Client: The target is the iron-sulfur cluster assembly protein CyaY from Buchnera aphidicola, and the binder is an antibody Fv, with residues numbered sequentially along each chain.
Target sequence: MHDIMFHKKIKKTLSTIEEVLNNNNKNIDFDYLLLDNMLEITFSNNKKIILTSQIFLKQLWIATSNQGYHLLYKKRTWICIRSKKTIKKILKKEFFIQTNYLFKLNLLNNI
Starting heavy and light chains: VH: QVQLQQSGSELVRPGASVKLSCKASGYTYTSDILHWVKQRPGQGLEWIGTIFSFFGLIYYDEKFKNKATLTVDTSSSTAFMQLSSLTSEDSAVYFCTRPFRKRRSKVARIYWGQGTLVTVSA VL: QAVVTQESALTTSPGETVTLTCRSSTGAVGEYYSVNWVQEKPDHFFTGLIGDTTTRYPGVPARFSGSLIGHKAALTITGAQTEDESVYFCALVLSSRKVFGGGTKLTVL

Predicted structure:
Amino acid sequence: MHDIMFHKKIKKTLSTIEEVLNNNNKNIDFDYLLLDNMLEITFSNNKKIILTSQIFLKQLWIATSNQGYHLLYKKRTWICIRSKKTIKKILKKEFFIQTNYLFKLNLLNNI
Amino acid sequence: QVQLQQSGSELVRPGASVKLSCKASGYTYTSDILHWVKQRPGQGLEWIGTIFSFFGLIYYDEKFKNKATLTVDTSSSTAFMQLSSLTSEDSAVYFCTRPFRKRRSKVARIYWGQGTLVTVSA
Amino acid sequence: QAVVTQESALTTSPGETVTLTCRSSTGAVGEYYSVNWVQEKPDHFFTGLIGDTTTRYPGVPARFSGSLIGHKAALTITGAQTEDESVYFCALVLSSRKVFGGGTKLTVL
Repeated sequence: MHDIMFHKKIKKTLSTIEEVLNNNNKNIDFDYLLLDNMLEITFSNNKKIILTSQIFLKQLWIATSNQGYHLLYKKRTWICIRSKKTIKKILKKEFFIQTNYLFKLNLLNNI
Repeated sequence: QVQLQQSGSELVRPGASVKLSCKASGYTYTSDILHWVKQRPGQGLEWIGTIFSFFGLIYYDEKFKNKATLTVDTSSSTAFMQLSSLTSEDSAVYFCTRPFRKRRSKVARIYWGQGTLVTVSA
Repeated sequence: QAVVTQESALTTSPGETVTLTCRSSTGAVGEYYSVNWVQEKPDHFFTGLIGDTTTRYPGVPARFSGSLIGHKAALTITGAQTEDESVYFCALVLSSRKVFGGGTKLTVL
């Protein structure tokens, strides 16, 4: 994947996650900051999820209180190198851990 | 008010090390992200690196990865930068800068510390 | 490594529109970078103006705008004021890396 395509994919991925957060925030107490191609999510218990990118490696990185994930874009989605889990599966689990709420993540089907 | 308070000026010898601090105060909701920036007279600005304090993730510019070490003490809301093996090229003003966002605001403000002057002199 | 180039100095007058530019040695700015603009006033007082190429930070006057013009990023001041006399830096952001330009001294006479 060329640098420009990777940059565009990261921007679309992070903006899509922002939209997911906006669509699920009515009854759930969290905040987020999307800045400089980085997305920081802070939950009411002060636990965080941070999404960043590594353009040299063409990877999306997700840091959570439980573990870190390094993802490659394959088969029209982000897939963790070690666990083989998709970004959608990862975020569903991690959001549930912090909020006890199952987020609607269907927007991530279009990244 | 949110403030970034940096440690005082340093006068140090070549070959020594120095540890600079940057303390955040104000609201309890701050971004985890903090940047360090160097300014030499007439040279403009250079990004040194970024630290994500919650996870200890650190990104360095290539020029600084063997010069600077970024750390944080979360209990005191204080970030540190150690500069090692000092030379005259390290004489500069060093800044910390950090986004801050109020709870439930979608937009951050960008705060800069006042700077720390480091002078490396034989 | 990318070299980021800005005009070294520009002069304008109160009420005039002035545009500062930011160019990368590695190609068109809009294809590779998100762009930040920062103002430095005397005694090292830095203020963030623009993030993500076009987004004005809260409290930044509406006369400041960020855009892309051709292969460059641009900061436009529409109706310059004497207090806008400052040094302006752009930073090009790729992934988590930043590269600053050399700064533009803006004089308002």
How does the starting design sit?

Consultant: It lies across the target's strands, reaching a helix near the start of the chain. Every structure and every binding outcome discussed here is computed, not measured. In the heavy chain, CDR-H2 places Phe52 on the target's Met38, Ile50 and Thr52, while CDR-H3 places Pro99 on Leu33 and Leu35 and sends Arg101, Arg103 and Arg104 towards Asp29 and Asp31. The light chain covers the other side: Asp52 pairs with the target's Lys11, Lys98 with Asp36, and Leu94 rests on Ile55. This design is the first reference.

Client: The first step is heavy-chain isoleucine 33 to valine. What happens to predicted affinity for the target?

Consultant: Ile33, in CDR-H1, makes only slight contact with the target's Glu40. Predicted affinity holds steady, so the reference is unchanged. Val33 now packs against Met38, while heavy-chain Tyr29 loses its contact with Thr42. Both side chains at 33 are compact and greasy, which probably explains the small effect.

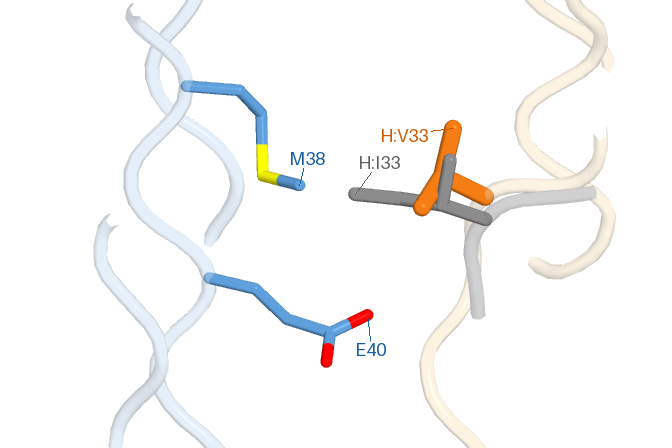
Heavy-chain isoleucine 33 to valine near the target's Met38 and Glu40, with the old side chain in gray, the new one in orange and the target's residues in blue. These views use one predicted model apiece and draw its polar contacts as dashes; the text follows the consensus of the predictions, so the two can differ.

Client: Next, heavy-chain aspartate 32 to serine. Briefly, what does it do to predicted binding?

Consultant: Asp32, also in CDR-H1, hydrogen-bonds to the target's Glu40 through its backbone and packs on Lys48, but its negative charge sits close to that of Glu40. The substitution improves predicted binding, and Ser32 is carried into the reference. The backbone bond and the Lys48 contact remain, the serine side chain adds its own hydrogen bond to Glu40, and the backbone of neighbouring Thr30 now bonds to Lys48. The likely reason is that a repulsion between two acids has gone.

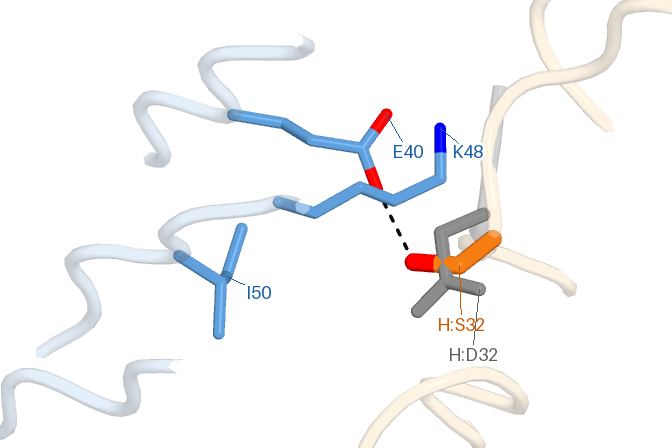
Heavy-chain aspartate 32 to serine beside the target's Glu40, Lys48 and Ile50.

Client: The following step combines heavy-chain tyrosine 59 to valine, heavy-chain arginine 104 to tryptophan and light-chain tyrosine 32 to proline. Does the set strengthen the predicted hold on the target?

Consultant: In the reference, heavy-chain Tyr59 hydrogen-bonds to the target's Thr52 and packs on Thr52 and Trp61. Arg104 forms a salt bridge with Asp29, its side chain bonds to the backbone of Phe30, and its own backbone bonds to Asp31. Light-chain Tyr32 lies on Ile4. With all three replaced, binding is predicted to be much weaker, and the reference stays. The model doesn't place the new side chains reliably, so their contacts can't be read. Tryptophan has no charge to offer Asp29, which may contribute, but the three effects can't be separated.

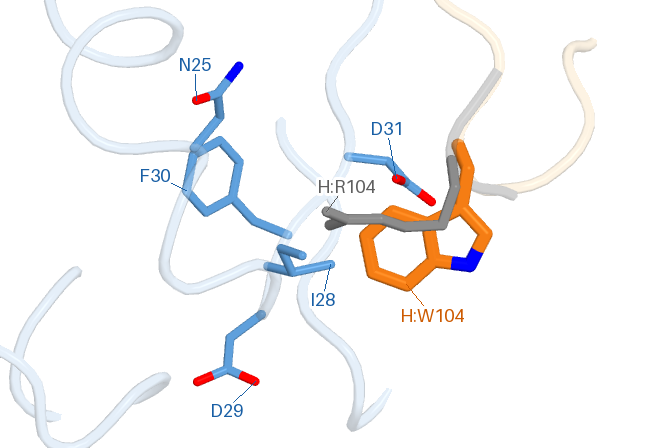
Heavy-chain arginine 104 to tryptophan, with the target's Asn25, Ile28, Asp29, Phe30 and Asp31.

Client: Then heavy-chain leucine 57 to lysine, heavy-chain proline 99 to phenylalanine and light-chain leucine 94 to tyrosine, all together. What happens to predicted affinity?

Consultant: Leu57, in CDR-H2, has no lasting contact with the target. Pro99, in CDR-H3, packs on Leu33 and Leu35, and light-chain Leu94, in CDR-L3, packs on His7 and Ile55. Predicted affinity falls steeply, and the reference stays. Again the new side chains have no dependable modelled position, so the contacts explain nothing here and no single substitution can be blamed.

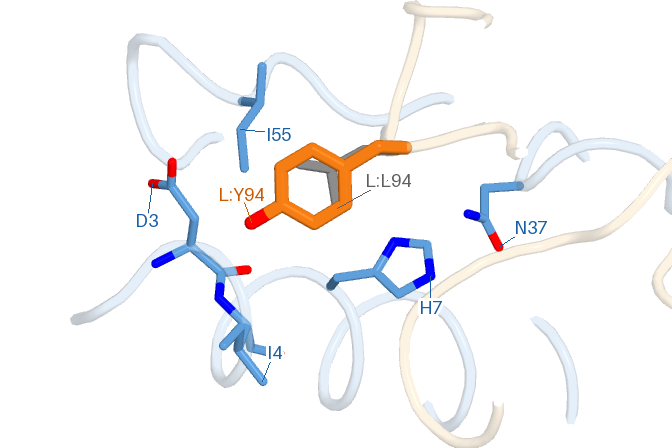
Light-chain leucine 94 to tyrosine, with the target's Asp3, Ile4, His7, Asn37 and Ile55.

Client: Another triple: heavy-chain arginine 101 to lysine, light-chain tyrosine 32 to leucine and light-chain serine 34 to threonine. Briefly, the effect on predicted binding?

Consultant: Arg101 packs on the target's Tyr32 and bonds to that residue's backbone. Light-chain Tyr32 packs on Ile4, and light-chain Ser34 hydrogen-bonds to Asn37. Together the substitutions improve predicted binding, and all three join the reference. Lys101 forms a salt bridge with Asp31. Light-chain Leu32 packs on Asp3 and Ile4, and its backbone bonds to His7. Thr34 turns to Asp36, bonding to it and packing on it. Some contacts go, including those of heavy-chain Tyr59 with Thr52. The new charge pairing may help, but the credit belongs to the set.

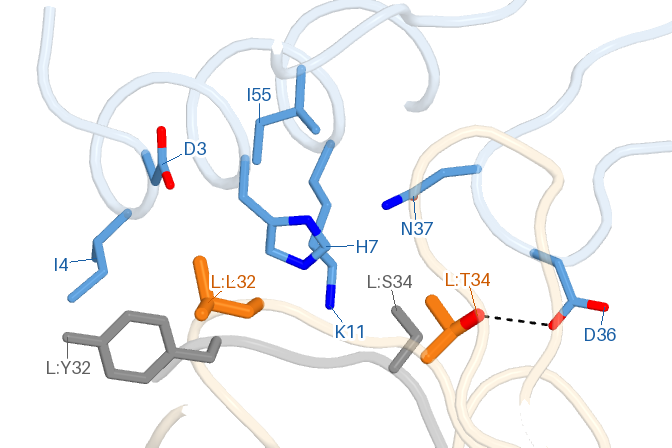
Light-chain tyrosine 32 to leucine and serine 34 to threonine, near the target's Asp3, Ile4, His7, Lys11, Asp36, Asn37 and Ile55.

Client: Now heavy-chain serine 31 to threonine. Does it strengthen how the binder is predicted to hold on?

Consultant: Ser31, in CDR-H1, hydrogen-bonds to the target's Glu40. Predicted binding stays roughly where it was, and the reference keeps serine. Thr31 loses that bond and only grazes Leu33 and Glu40, while in CDR-H2 Leu57 settles on Trp61 and Tyr59 bonds to Thr52. Those gains may offset the loss.

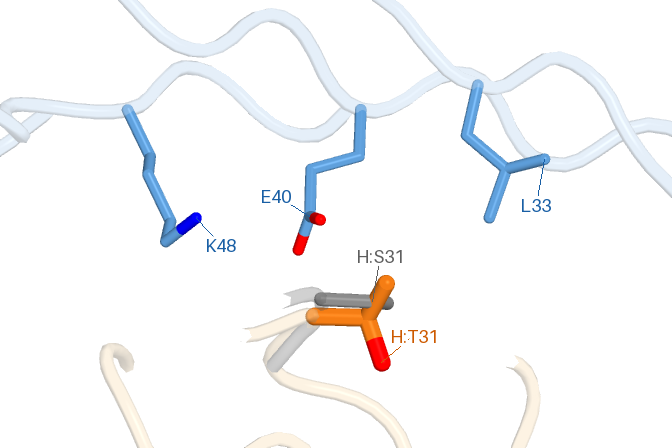
Heavy-chain serine 31 to threonine near the target's Leu33, Glu40 and Lys48.

Client: Next is heavy-chain arginine 104 to serine, on its own. What happens to predicted affinity?

Consultant: Arg104 holds a salt bridge with the target's Asp29, and its backbone bonds to Asp31. Predicted affinity falls, so arginine stays in the reference. Ser104 keeps no steady contact with the target. Serine is short and uncharged, so the lost pairing with Asp29 is the likely cause.

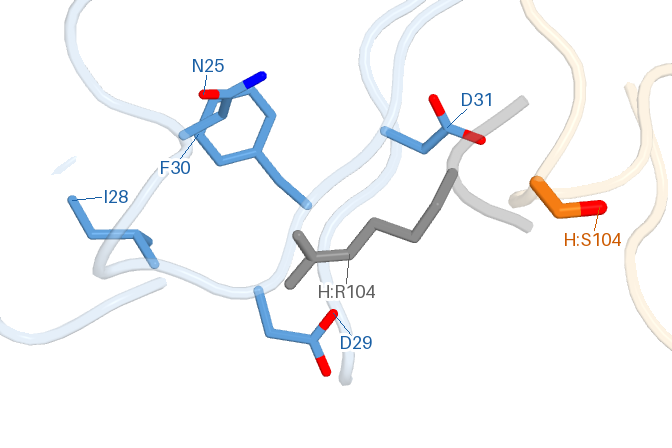
Heavy-chain arginine 104 to serine, with the target's Asn25, Ile28, Asp29, Phe30 and Asp31.

Client: Then light-chain arginine 97 to tyrosine. Briefly, the effect on predicted binding?

Consultant: Arg97, in CDR-L3, has only marginal contact with the target's Gln54 and Phe56. The substitution improves predicted binding, and Tyr97 enters the reference. It hydrogen-bonds to Gln54 and packs on both residues. Across the interface, heavy-chain Phe52 and Tyr59 regain contact with Thr52, and Leu57 packs on Trp61, though light-chain Thr34 lets go of Asp36. An aromatic ring with a polar group plausibly suits a spot that offers both Phe56 and Gln54.

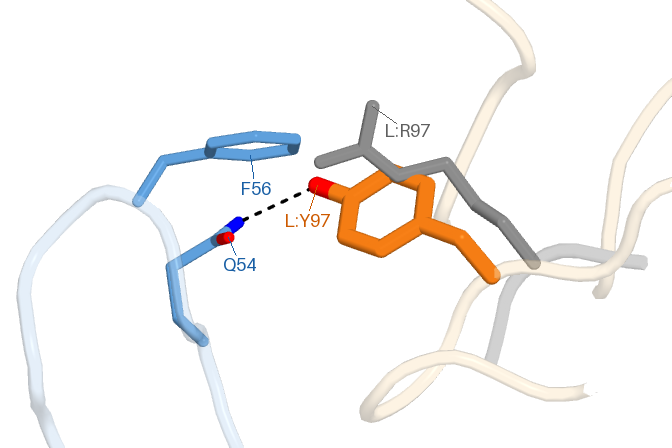
Light-chain arginine 97 to tyrosine beside the target's Gln54 and Phe56.

Client: Back to heavy-chain serine 31, this time to glutamine. Does it strengthen the predicted hold?

Consultant: Ser31 is again bonded to the target's Glu40. Binding is predicted to stay about level, and the reference is unchanged. Gln31 gives up Glu40 and packs on Leu33. As with threonine, losing the Glu40 bond costs little, which suggests that this bond carries little weight.

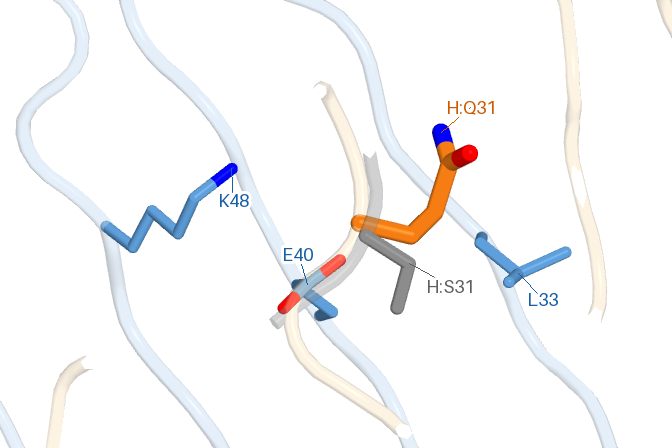
Heavy-chain serine 31 to glutamine near the target's Leu33, Glu40 and Lys48.

Client: The next step is light-chain serine 96 to glycine. What happens to predicted affinity?

Consultant: Ser96, in CDR-L3, uses its side chain to bond to the backbone of the target's Ser53. Predicted affinity falls, and serine stays. Gly96 only grazes Met38. Nearby, Ser95 loses its backbone bond to Asn37 and Lys98 its salt bridge with Asp36, although Thr34 regains Asp36. Glycine has no side chain to make the Ser53 bond, which probably accounts for part of the loss.

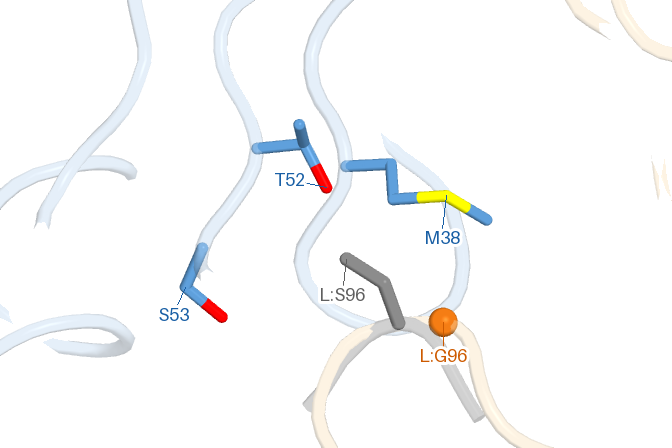
Light-chain serine 96 to glycine near the target's Met38, Thr52 and Ser53.

Client: Light-chain glutamate 31 to leucine comes next. Briefly, what does it do to predicted binding?

Consultant: Glu31, in CDR-L1, packs on the target's Ile4. The substitution has no real effect on predicted binding, and the reference keeps glutamate. Leu31 packs on the same isoleucine. The glutamate's charge has no partner on the target, so losing it plausibly costs nothing.

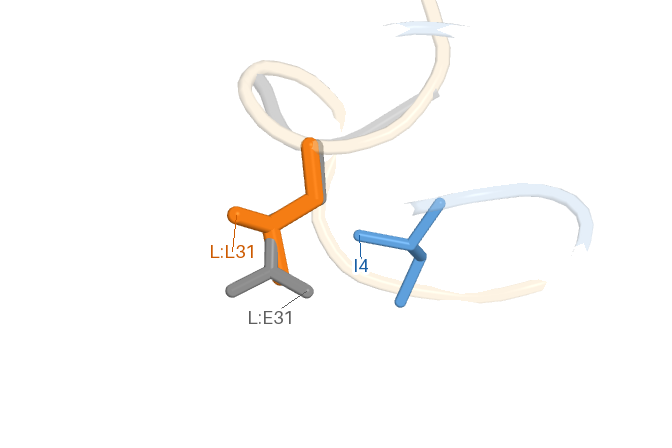
Light-chain glutamate 31 to leucine against the target's Ile4.

Client: Now a combination: heavy-chain phenylalanine 55 to methionine, heavy-chain arginine 104 to serine and light-chain serine 96 to tyrosine. Does it strengthen the predicted hold?

Consultant: Phe55, in CDR-H2, packs on the target's Ala63 and Thr64. Arg104 pairs with Asp29, and light-chain Ser96 bonds to the backbone of Ser53. Binding is predicted to be far weaker, and the reference stays. Met55 covers Ala63 and Gln67, Ser104 again touches nothing steadily, and Tyr96 moves to Gln54 and Ile55. Heavy-chain Tyr59 also loses its contacts with Thr52 and Trp61. Arginine 104 to serine weakens predicted binding by itself, so it probably contributes; the shares of the other two are unknown.

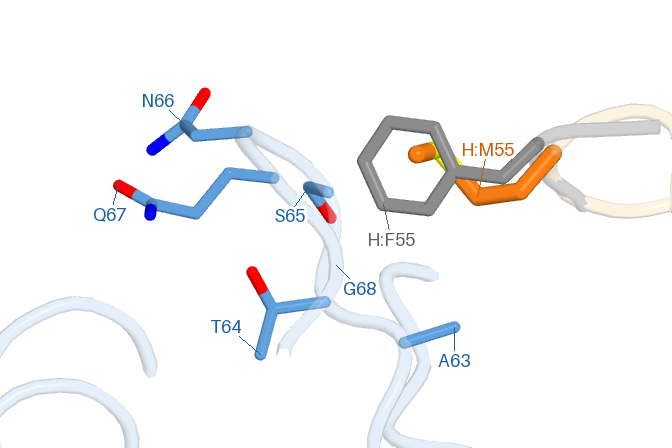
Heavy-chain phenylalanine 55 to methionine, with the target's Ala63, Thr64, Ser65, Asn66, Gln67 and Gly68.

Client: Next, light-chain serine 95 to glycine. What happens to predicted affinity?

Consultant: Ser95 looks busy: its side chain bonds to Ser53 and to the backbones of Ser53 and Ile55, it packs on Ile55, and its backbone bonds to Asn37, all on the target. Predicted affinity holds steady, and the reference is unchanged. Gly95 keeps only the backbone bond to Asn37, while neighbouring Ser96 gains a backbone-to-backbone bond with Ser53. That gain may compensate.

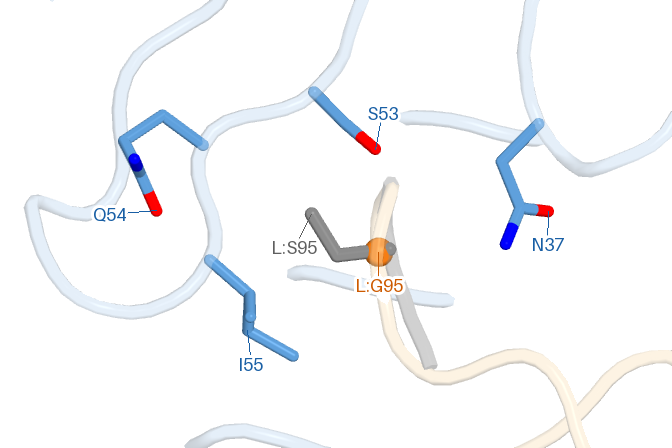
Light-chain serine 95 to glycine near the target's Asn37, Ser53, Gln54 and Ile55.

Client: Then heavy-chain proline 99 to leucine, alone. Briefly, the effect on predicted binding?

Consultant: Pro99 packs on the target's Leu33 and Leu35. The substitution impairs predicted binding, and proline stays. Leu99 keeps Leu35 but not Leu33, which heavy-chain Ala108 now touches instead. In the light chain, Ser95, Ser96 and Lys98 lose polar contacts with Asn37, Ser53 and Asp36. Leucine is just as greasy as proline, so the difference more likely lies in shape than in polarity.

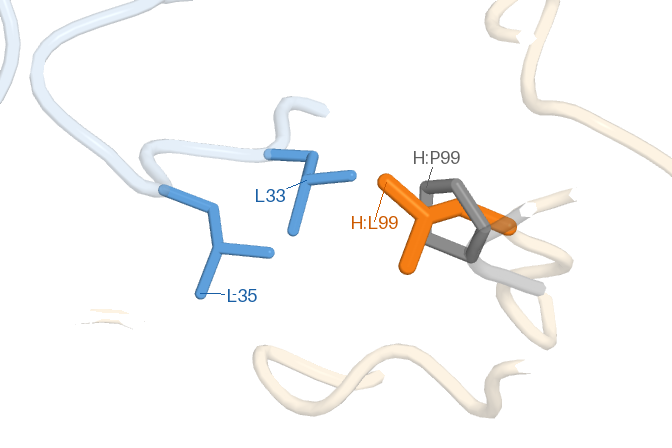
Heavy-chain proline 99 to leucine against the target's Leu33 and Leu35.

Client: Another heavy-chain triple: isoleucine 33 to asparagine, phenylalanine 54 to valine and tyrosine 59 to valine. Does it strengthen the predicted hold?

Consultant: Ile33 barely reaches the target's Leu33 and Glu40. Phe54 packs on Lys48, and Tyr59 bonds to Thr52 and packs on Thr52 and Trp61. Binding is predicted to weaken, and the reference stays. Asn33 packs on Met38, and Val54 covers Lys48 and Ile50, but Val59 scarcely meets Gln54. Valine can't make tyrosine's hydrogen bond, a plausible part of the loss, though the step doesn't isolate it.

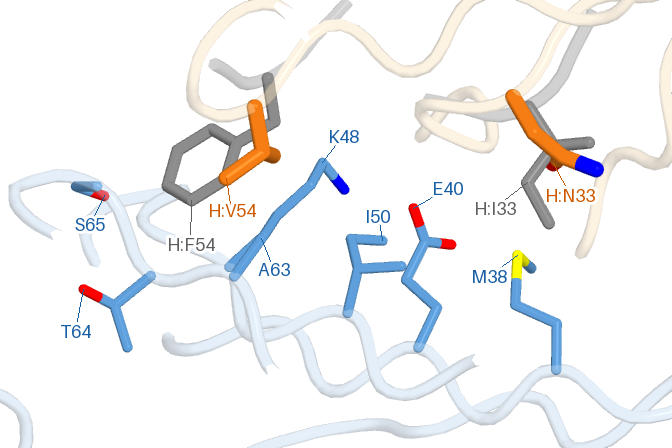
Heavy-chain isoleucine 33 to asparagine and phenylalanine 54 to valine, with the target's Met38, Glu40, Lys48, Ile50, Ala63, Thr64 and Ser65.

Client: Which design is the overall best?

Consultant: It is the reference as it now stands, with heavy-chain Ser32 and Lys101 and light-chain Leu32, Thr34 and Tyr97. It is predicted to bind far better than the starting design, though whether it really binds is unknown.
Final heavy and light chains: VH: QVQLQQSGSELVRPGASVKLSCKASGYTYTSSILHWVKQRPGQGLEWIGTIFSFFGLIYYDEKFKNKATLTVDTSSSTAFMQLSSLTSEDSAVYFCTRPFKKRRSKVARIYWGQGTLVTVSA VL: QAVVTQESALTTSPGETVTLTCRSSTGAVGELYTVNWVQEKPDHFFTGLIGDTTTRYPGVPARFSGSLIGHKAALTITGAQTEDESVYFCALVLSSYKVFGGGTKLTVL

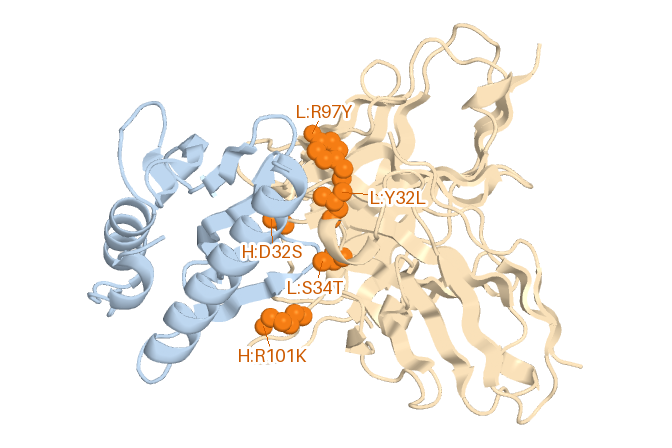
The whole final complex, with the target in pale blue, the binder in pale orange and the side chains that differ from the start as orange spheres.

Client: What does this target want from a binder?

Consultant: The predictions favor matching its charges first. The acidic stretch at Asp29 and Asp31 calls for basic side chains in CDR-H3. Arg104 has the clearest support, since serine there weakens predicted binding on its own; Lys101 arrives in a favorable set, so its own share is unproven. Near Glu40, heavy-chain position 32 favors a small polar residue over an acid.

The greasy patches want fitted partners. Pro99 suits Leu33 and Leu35 better than leucine does. Phe52 covers Met38 and Ile50 but is never varied, so its importance is only inferred. Tyr59 is worth keeping as a precaution: both sets that replace it with valine do worse, but neither isolates it.

In the light chain, position 97 favors tyrosine, facing Gln54 and Phe56, and position 96 favors serine over glycine, facing Ser53. Leucine at 32, near Ile4, is supported only as part of a set.

There is freedom too. Heavy-chain 31 accepts threonine or glutamine, heavy-chain 33 accepts valine, and light-chain 31 and 95 accept leucine and glycine respectively, all with little predicted change. So a contact's presence doesn't prove its worth. The main things to avoid are an acid beside Glu40, the loss of Arg104's charge, and changes to Pro99 or light-chain Ser96 made without testing each alone.